# Fitting an antibody to a NIL domain

A phenylalanine sits on a helix among charged and polar neighbours, with strands and loops alongside. This is our site on a NIL domain-containing protein from unclassified Candidatus Omnitrophota.

Target: MEKIMRLAIGLTFPGSLKDESVICYLCKKYNIDLIIIEASFSMSSGWAMLQVVGEEKEISRAFDYLISRGIKIQKMGEEPTQDK

Starting antibody Fv: VH: DVQLQESGPSLVKPSQTLSLTCSVTGDSVNLLHWSWIRKFPGNRLEYMGYVFGSTYTVYNPSLKSRISITRDTSKNQYYLDLNSVTTEDTATYYCANYGGEYWGQGTLVTVSA VL: DIVLTQSPATLSVTPGNSVSLSCRASQSVGDSLHWYQQKSHESPRLLIKAADTRESGIPSRFSGSGSGTDFTLSINSVETEDFGMYFCQQQDDYPLTFGGGTKLEIK

Folding the sequences together gives this model.
């Protein structure tokens, strides 16, 4: 029985957005629920704020994939963290 | 920002357990994979494993029977336990996040009789 | 395990010149290859992630290219602060593995 996690995270995408739908890929590949809270994308950059719900193992595997693609993951707790 | 610092003994005898602590400041450990990596004499790096979430871990298969990575969320600390060490476990040990953006300073651990 | 072979093992260069460092994987890793710099008595420093994306704060003289099995780290106009070890690392398949490193030294 895996523990269910609920996380609020920020994603920072690399400067080149290649022909791929990373957020859609996560939903297809991993057994997790995603809610897009905010997102902004251009041809050269992107960021998204998501709520992610799923088993600990599934979320870990999804994050491994994101990190392997050069996507930065940041915890977005209750704190109003902007950026630096 | 995130700062990591390894602590623990610098000398361990063969057959004992090597135990190290990584202290994390700045960021929450609950959202990030926290890894242990070691660098052997001769500049060979080996990824040892990580802990994610509460208790989920992934270990290098070459270390599976000997390695344990755990965390204490109240202290913002991670731990490495490596059992039954030999002189071949002599290395500089680093804690780092999985993405590689943040690394501790490293701690040299020598295993010798 | 995926073996990463870095070449050359040592590369001597005069500051101001440009160099390229090679990393070859024993099987395809897609774009999941990262480059680290490690100077003496320092921890590894992430330079390039996902083959070609510079980490924040890394000078633009560093660039990465390649995909699949053949990857290159390029340093245009090498500066004296760039001397040290360079490692590639794959994050495509477990266990994660590192290359043997290239030492960049002053000629």
């Amino acid at each position: 029985m895996e523990k269910i996690m609920r996380l609020a995270i920020g994603l920072t995408f690399p400067g080149s957005l290649k022909d791929e739908s990373v957020i859609c890929y996560l939903c297809k590949k991993y057994n997790i629920d995603l809610i897009i809270i905010e997102a902004s994308f251009s041809m050269s950059s992107g960021w998204a704020m998501l709520q992610v719900v799923g088993e600990e193992k599934e979320i870990s595997r999804a994050f491994d994939y994101l990190i392997s693609r050069g996507i930065k993951i940041q915890k977005m707790g209750e704190e109003p963290t902007q950026d630096k | 920002d995130v700062q990591l610092q390894e602590s623990g003994p610098s000398l361990v005898k063969p057959s004992q357990t090597l135990s190290l602590t990584c202290s994390v400041t700045g960021d929450s450990v609950n959202l990030l994979h926290w890894s242990w990596i070691r660098k052997f004499p001769g500049n060979r790096l080996e990824y040892m494993g990580y802990v994610f979430g509460s208790t989920y871990t992934v270990y290098n298969p070459s270390l599976k029977s000997r390695i344990s990575i755990t965390r204490d969320t109240s202290k913002n600390q991670y731990y490495l336990d490596l059992n039954s060490v030999t002189t071949e476990d002599t290395a500089t040990y680093y804690c780092a996040n999985y993405g590689g953006e943040y690394w501790g300073q490293g701690t040299l651990v020598t295993v010798s009789a | 395990d995926i073996v990463l072979t870095q070449s050359p093992a040592t590369l001597s260069v005069t500051p101001g010149n440009s160099v390229s460092l090679s990393c070859r994987a024993s099987q395809s890793v897609g774009d999941s290859l990262h480059w680290y710099q490690q100077k003496s008595h320092e921890s590894p420093r992430l330079l390039i992630k996902a083959a070609d994306t510079r980490e924040s704060g890394i000078p633009s003289r560093f660039s990465g290219s390649g995909s699949g099995t053949d990857f290159t780290l390029s340093i245009n106009s090498v500066e004296t602060e760039d001397f040290g070890m360079y490692f590639c690392q794959q994050q495509d398949d477990y266990p994660l593995t590192f290359g043997g490193g290239t030492k960049l030294e002053i000629k």

Structures and effects on binding are all computed estimates, not measurements. HC and LC mark the antibody's heavy and light chains, each numbered sequentially, and unmarked residues belong to the target. Each mutant is compared with the working design, the best so far.

## HC Phe52Met/Tyr56Thr

Q: HC Phe52 rests against Met5, Glu56, Ile59, Ser60 and Phe63. HC Tyr56 hydrogen-bonds to Glu56 through backbone and covers Lys57 and Ser60. Is the predicted result better, worse or a tie?

A: Far worse. No reliable pose emerges, perhaps because two broad rings leave the helix together.

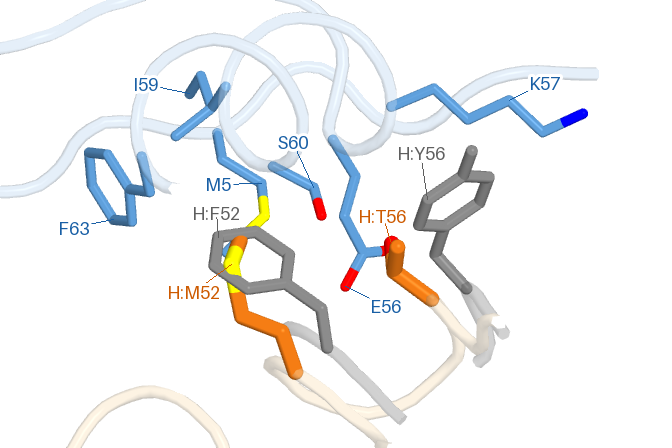
HC Phe52Met/Tyr56Thr near Glu56, Ser60 and Phe63, with old side chains gray, new ones orange and target residues blue. These views use one predicted model apiece and draw its polar contacts as dashes; some don't hold up in repeat predictions, and the text doesn't count them.

## HC Phe52Met/Gly99Pro

Q: HC Phe52 covers the Phe63 patch, and HC Gly99 grazes Ile67. Does predicted binding survive intact?

A: No, it weakens. The antibody docks differently, with HC Met52 against Met49, Gln74 and Met76 and HC Pro99 making no lasting contact. The ring may help fix the original orientation.

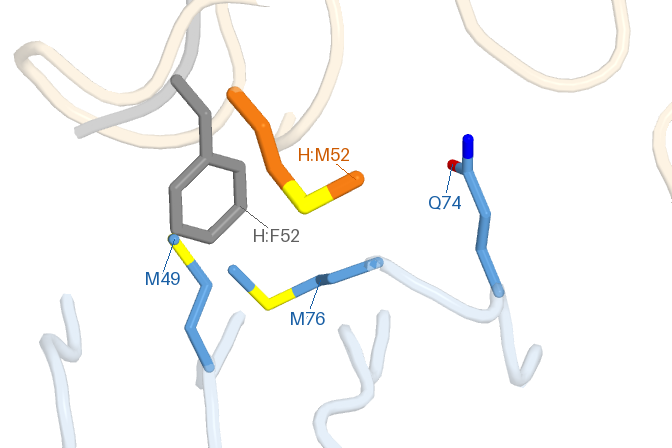
HC Phe52Met near Met49, Gln74 and Met76, with the old binder overlaid on the new pose.

## HC Ser54Arg/Tyr98Trp

Q: HC Ser54 hydrogen-bonds to Lys3 and Glu56, while HC Tyr98 lies against Asp64 and Ile67. Is the mutant predicted to bind more tightly or more loosely?

A: Much more loosely, with no dependable pose. Either larger side chain could crowd the interface.

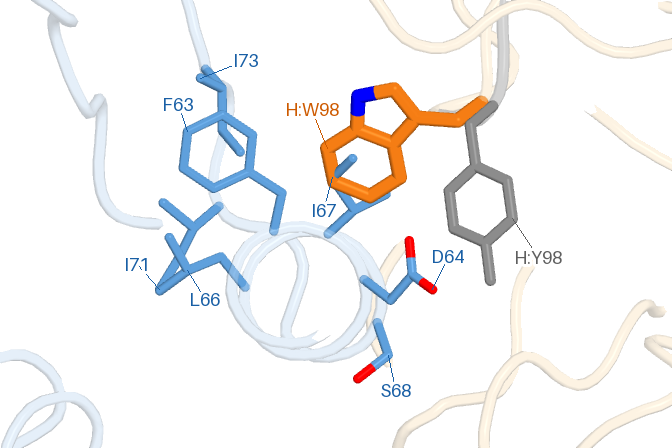
HC Tyr98Trp overlaid on the earlier pose, near Phe63, Asp64 and Ile67.

## HC Phe52Trp/Ser54Tyr

Q: These CDR-H2 residues supply the ring beside Phe63 and hydrogen bonds to Lys3 and Glu56. What is the prediction: better, worse or tie?

A: Far worse. The complex does not settle, possibly because the loop lacks room for the added bulk.

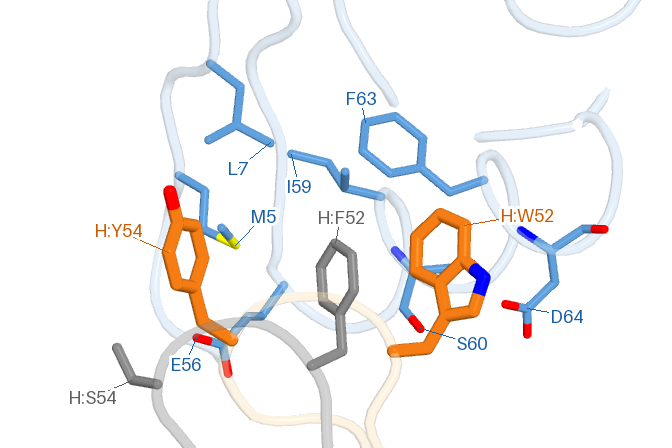
HC Phe52Trp/Ser54Tyr overlaid on the earlier pose, near Met5, Glu56 and Phe63.

## HC Val29Asp/Gly53Leu

Q: HC Val29 has no regular partner, and HC Gly53 brushes Met5 and Glu56. Does modelled binding hold up?

A: Yes, and it improves, making this the working design. HC Asp29 forms a backbone-to-backbone hydrogen bond with Lys75, and HC Leu53 reaches Leu7. These strand contacts may outweigh losing HC Phe52's contact with Met5 and HC Tyr56's bond to Glu56.

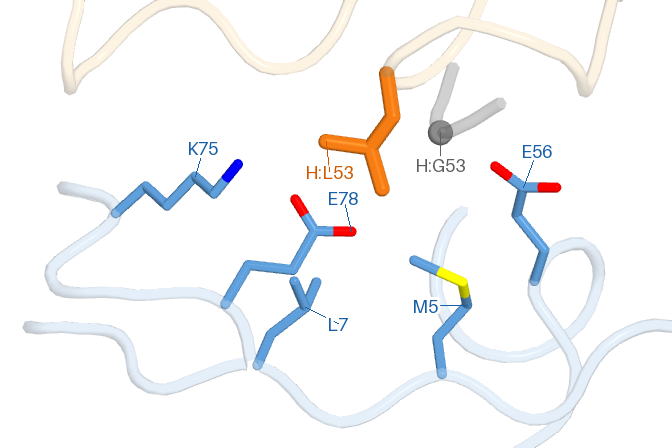
HC Gly53Leu near Met5, Leu7 and Glu56.

## HC His33Met, LC Asp52Gln

Q: HC His33 hydrogen-bonds to Asp64. LC Asp52, initially paired with Lys18, now has no partner. Should we expect tighter or looser binding?

A: Looser. HC Met33 only skims the helix, and LC Gln52 grazes Ser16. HC Tyr50 also loses its bond to Asp64, and the one HC Tyr98 gains may not compensate.

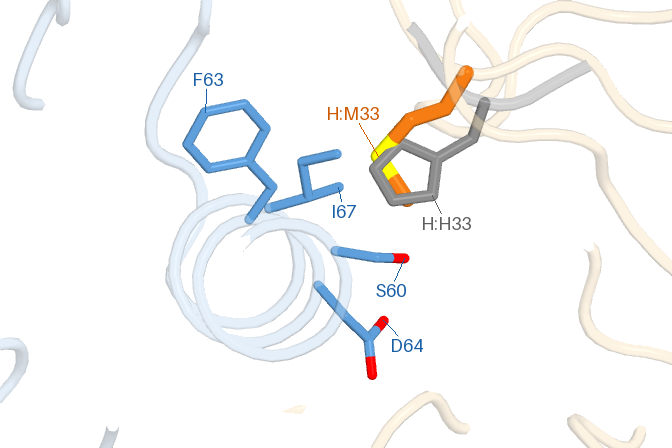
HC His33Met near Ser60, Phe63, Asp64 and Ile67.

## HC Gly99Ala, LC Asp52Gln

Q: HC Gly99 just reaches Ile67, and LC Asp52 is unpaired. Would you forecast better, worse or a tie?

A: Better, by prediction, and both mutations join the working design. LC Gln52 hydrogen-bonds to Ser16, while HC Ala99 still only brushes Ile67. The new bond or a stiffer CDR-H3 may help, although HC Asp29's bond to Lys75 goes.

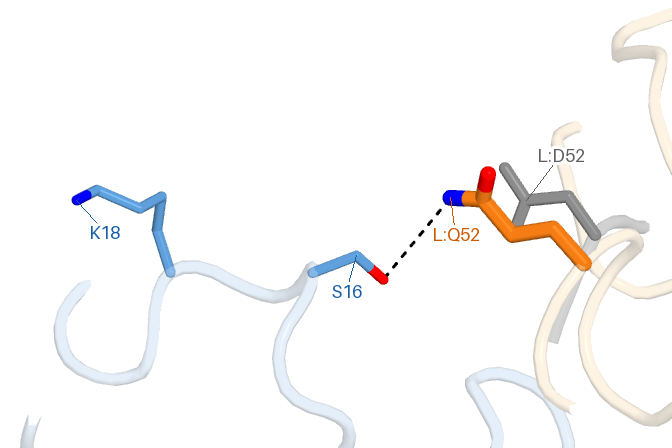
LC Asp52Gln near Ser16 and Lys18.

## HC Val58Glu, LC Gln91Arg

Q: HC Val58 makes no lasting contact, and LC Gln91 leans on Ser68. Is predicted binding preserved?

A: Yes, about unchanged, so the working design stays. HC Glu58 forms a salt bridge with Arg61, and LC Arg91 spans Ile67 and Ser68. However, HC His33 shifts from Asp64 to Ser60 and HC Tyr50 also releases Asp64, so gains and losses may cancel.

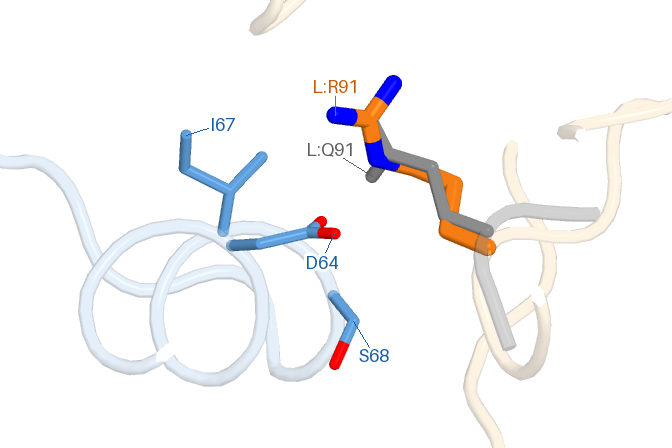
LC Gln91Arg near Asp64, Ile67 and Ser68.

## HC Leu53Gly, LC Ala50Glu

Q: HC Leu53 now touches Glu56, and LC Ala50 nestles against Arg69. Is the modelled grip tighter or looser?

A: Far looser, with no trustworthy pose. The starting design docks with HC Gly53, so suspicion falls on LC Glu50, which may be too large despite complementing the arginine's charge.

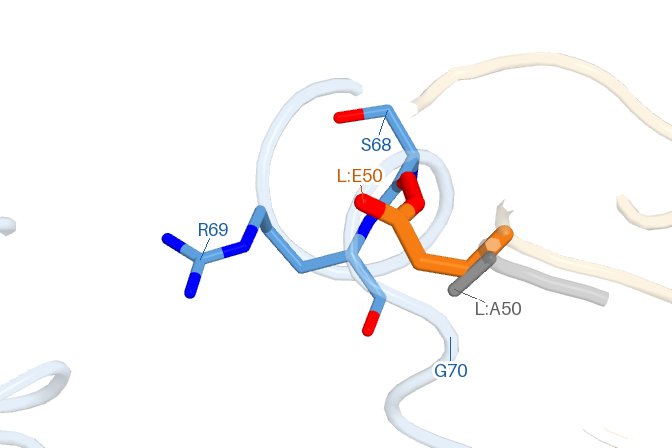
LC Ala50Glu near Ser68, Arg69 and Gly70.

## HC Phe52Leu, LC Asp31Gly

Q: HC Phe52 covers Glu56, Ile59, Ser60 and Phe63, while LC Asp31 forms a salt bridge with Arg69. Is the computed verdict better, worse or tie?

A: Worse. HC Leu52 meets only Met5 and Ser60, and LC Gly31 grazes Ser68. Losing the ring or the charge pair could outweigh the strand contacts gained nearby.

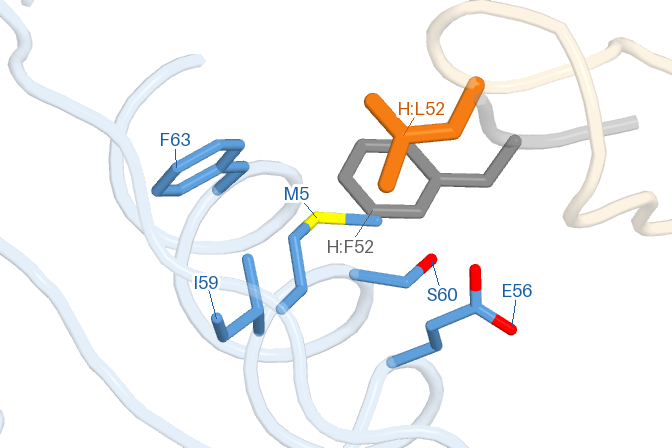
HC Phe52Leu near Met5, Ser60 and Phe63.

## HC Asp29Glu, LC Lys49His

Q: HC Asp29 brushes Lys75. Framework residue LC Lys49 lies against Gly70 and hydrogen-bonds to its backbone. Does predicted affinity survive?

A: No, it drops. Both replacements keep those contacts, and LC Glu55 even gains a salt bridge with Lys72, so the contacts leave this unexplained.

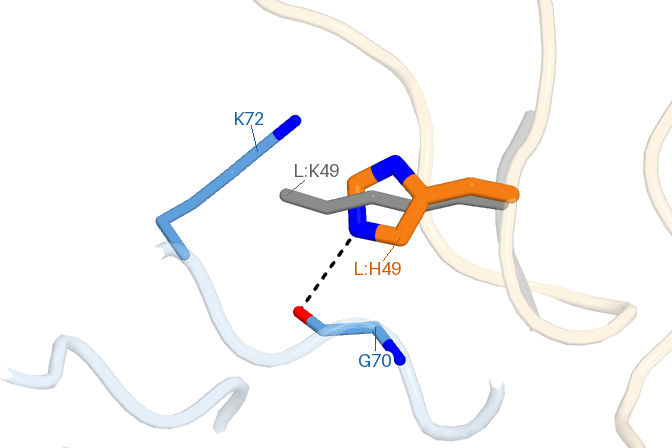
LC Lys49His near Gly70 and Lys72.

## HC Phe52His/Thr55Leu

Q: HC Phe52 sits over Ile59 and Phe63, and HC Thr55 skims Glu56. Is the prediction tighter or looser?

A: Looser. HC His52 hydrogen-bonds to Glu56 and touches Ser60 but leaves Ile59 and Phe63, while HC Leu55 still only skims Glu56. A polar bond seems a poor trade for hydrophobic cover.

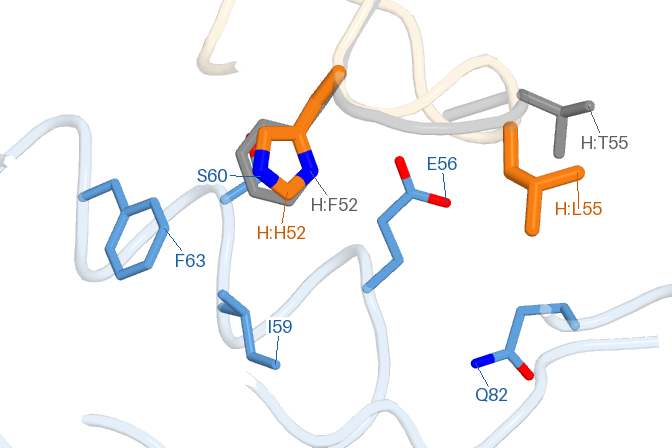
HC Phe52His/Thr55Leu near Glu56, Ile59 and Phe63.

## HC Asp29Glu, LC Thr53Val

Q: HC Asp29 grazes Lys75, and LC Thr53 rests on Pro14. Does this model as better, worse or a tie?

A: A tie, and the working design stands. Contacts are unchanged, as expected when valine replaces the similarly shaped threonine. HC Glu29 appears tolerated, which points to LC Lys49His in the earlier loss.

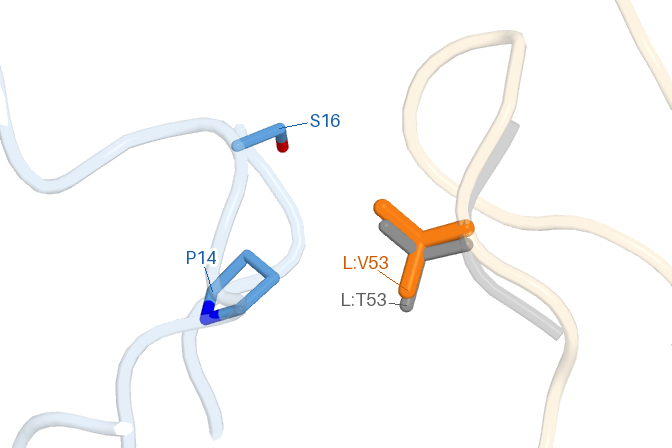
LC Thr53Val near Pro14 and Ser16.

## HC Asp29Thr/Leu53Asn

Q: HC Asp29 lightly touches Lys75, and HC Leu53 meets Glu56. Does computed binding stay intact?

A: Yes, at about the same level, so neither mutation is kept. HC Thr29 still grazes Lys75, while HC Asn53 contacts Met5 and hydrogen-bonds to Glu56. This mixed surface apparently accepts polar or greasy partners.

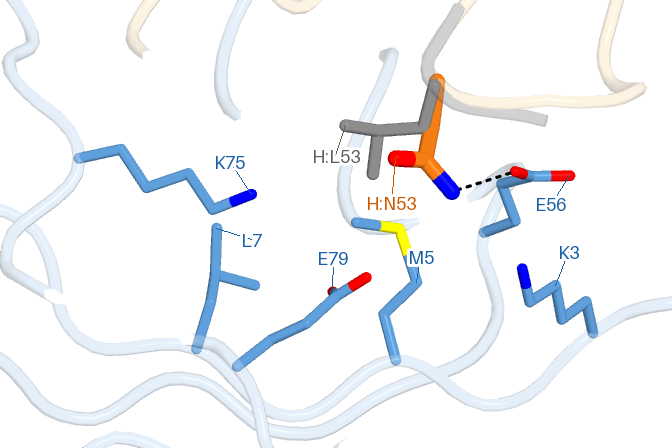
HC Leu53Asn near Met5, Leu7 and Glu56.

## HC Asp29Gln, LC Gln52Tyr

Q: HC Asp29 skims Lys75, and LC Gln52 hydrogen-bonds to Ser16. Is tighter or looser binding expected?

A: Neither, as predicted affinity roughly matches the working design, which stays. HC Gln29 brushes Lys75 and Gly77, and LC Tyr52 leans on Ser16. Both peripheral positions seem permissive.

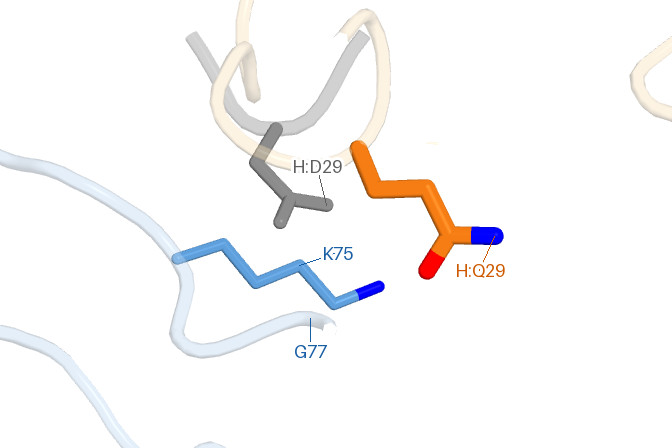
HC Asp29Gln near Lys75 and Gly77.

## HC Phe52Tyr/Leu53Ser/Ala99Pro, LC Thr53Asn

Q: HC Phe52 covers the Phe63 patch, HC Leu53 meets Glu56, HC Ala99 grazes Ile67 and LC Thr53 touches Pro14. Is the forecast better, worse or tie?

A: Far worse, with no credible modelled pose. A buried hydroxyl or a proline-distorted CDR-H3 could be responsible, but the mutations cannot be separated.

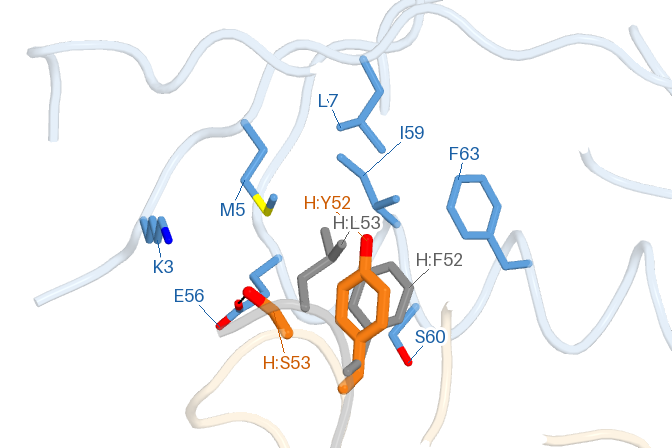
HC Phe52Tyr/Leu53Ser near Met5, Glu56 and Phe63.

## HC His33Met/Val58Glu, LC Gln91Arg/Leu96Pro

Q: HC His33 hydrogen-bonds to Asp64 and LC Gln91 touches Ser68, while HC Val58 and LC Leu96 lack target partners. Does predicted binding come through intact?

A: Yes, and it improves, so all these mutations are kept. HC Met33 rests on Ser60, HC Glu58 pairs with Arg61, and LC Arg91 spans Ile67 and Ser68. HC Tyr98 bonds to Asp64 as HC Tyr50 lets go, and HC Asn30 gains a backbone bond with Lys75.

HC Glu58 with LC Arg91 only tied earlier, so HC Met33, the noncontacting LC Pro96 or both seem to tip the balance. That pair already pulled HC His33 off Asp64, which may make methionine less costly here than before.

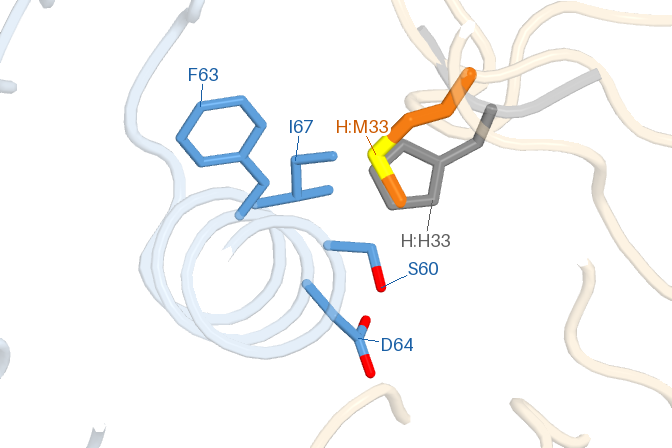
HC His33Met near Ser60, Phe63, Asp64 and Ile67.

## The resulting design

That mutant is the best overall, with a confidently modelled interface and far better predicted binding than the start. It carries HC Val29Asp/His33Met/Gly53Leu/Val58Glu/Gly99Ala and LC Asp52Gln/Gln91Arg/Leu96Pro.

Final sequence: VH: DVQLQESGPSLVKPSQTLSLTCSVTGDSDNLLMWSWIRKFPGNRLEYMGYVFLSTYTEYNPSLKSRISITRDTSKNQYYLDLNSVTTEDTATYYCANYAGEYWGQGTLVTVSA VL: DIVLTQSPATLSVTPGNSVSLSCRASQSVGDSLHWYQQKSHESPRLLIKAAQTRESGIPSRFSGSGSGTDFTLSINSVETEDFGMYFCQQRDDYPPTFGGGTKLEIK

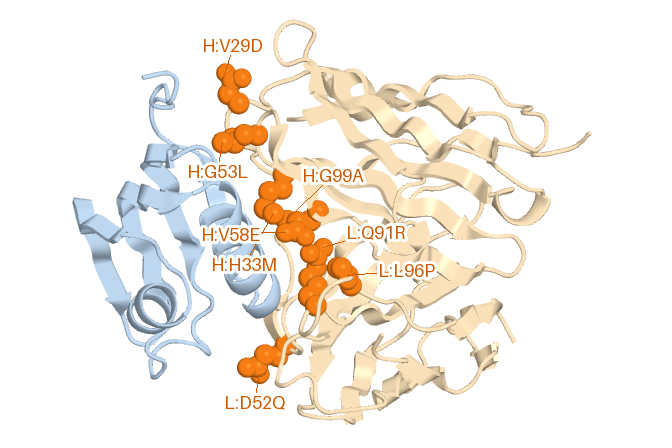
The final complex, with target pale blue, binder pale orange and changed side chains as orange spheres.

## What this target wants

The predictions favor phenylalanine at HC 52, over Ile59 and Phe63. Every mutant replacing it fares worse, though each also carries another change. Tyrosines at HC 50, 56 and 98 line the same helix, while HC Leu53 reaches Met5 and Leu7, where asparagine also seems acceptable.

Around this core, the favored design pairs acids with target bases: HC Glu58 with Arg61, HC Glu101 with Lys72 and LC Asp31 with Arg69. LC Ser32, His34 and Arg91 surround Ser68. HC Met33 and LC Arg91 are supported only as part of a combination, whereas HC 29 and LC 52 appear to tolerate variety.

The predictions argue, always from combined mutations, against bulk at HC 54 or LC 50, threonine at HC 56, tryptophan at HC 98, proline at HC 99 and histidine at LC 49. Above all, they favor keeping the Phe63 patch covered while adding contacts around it.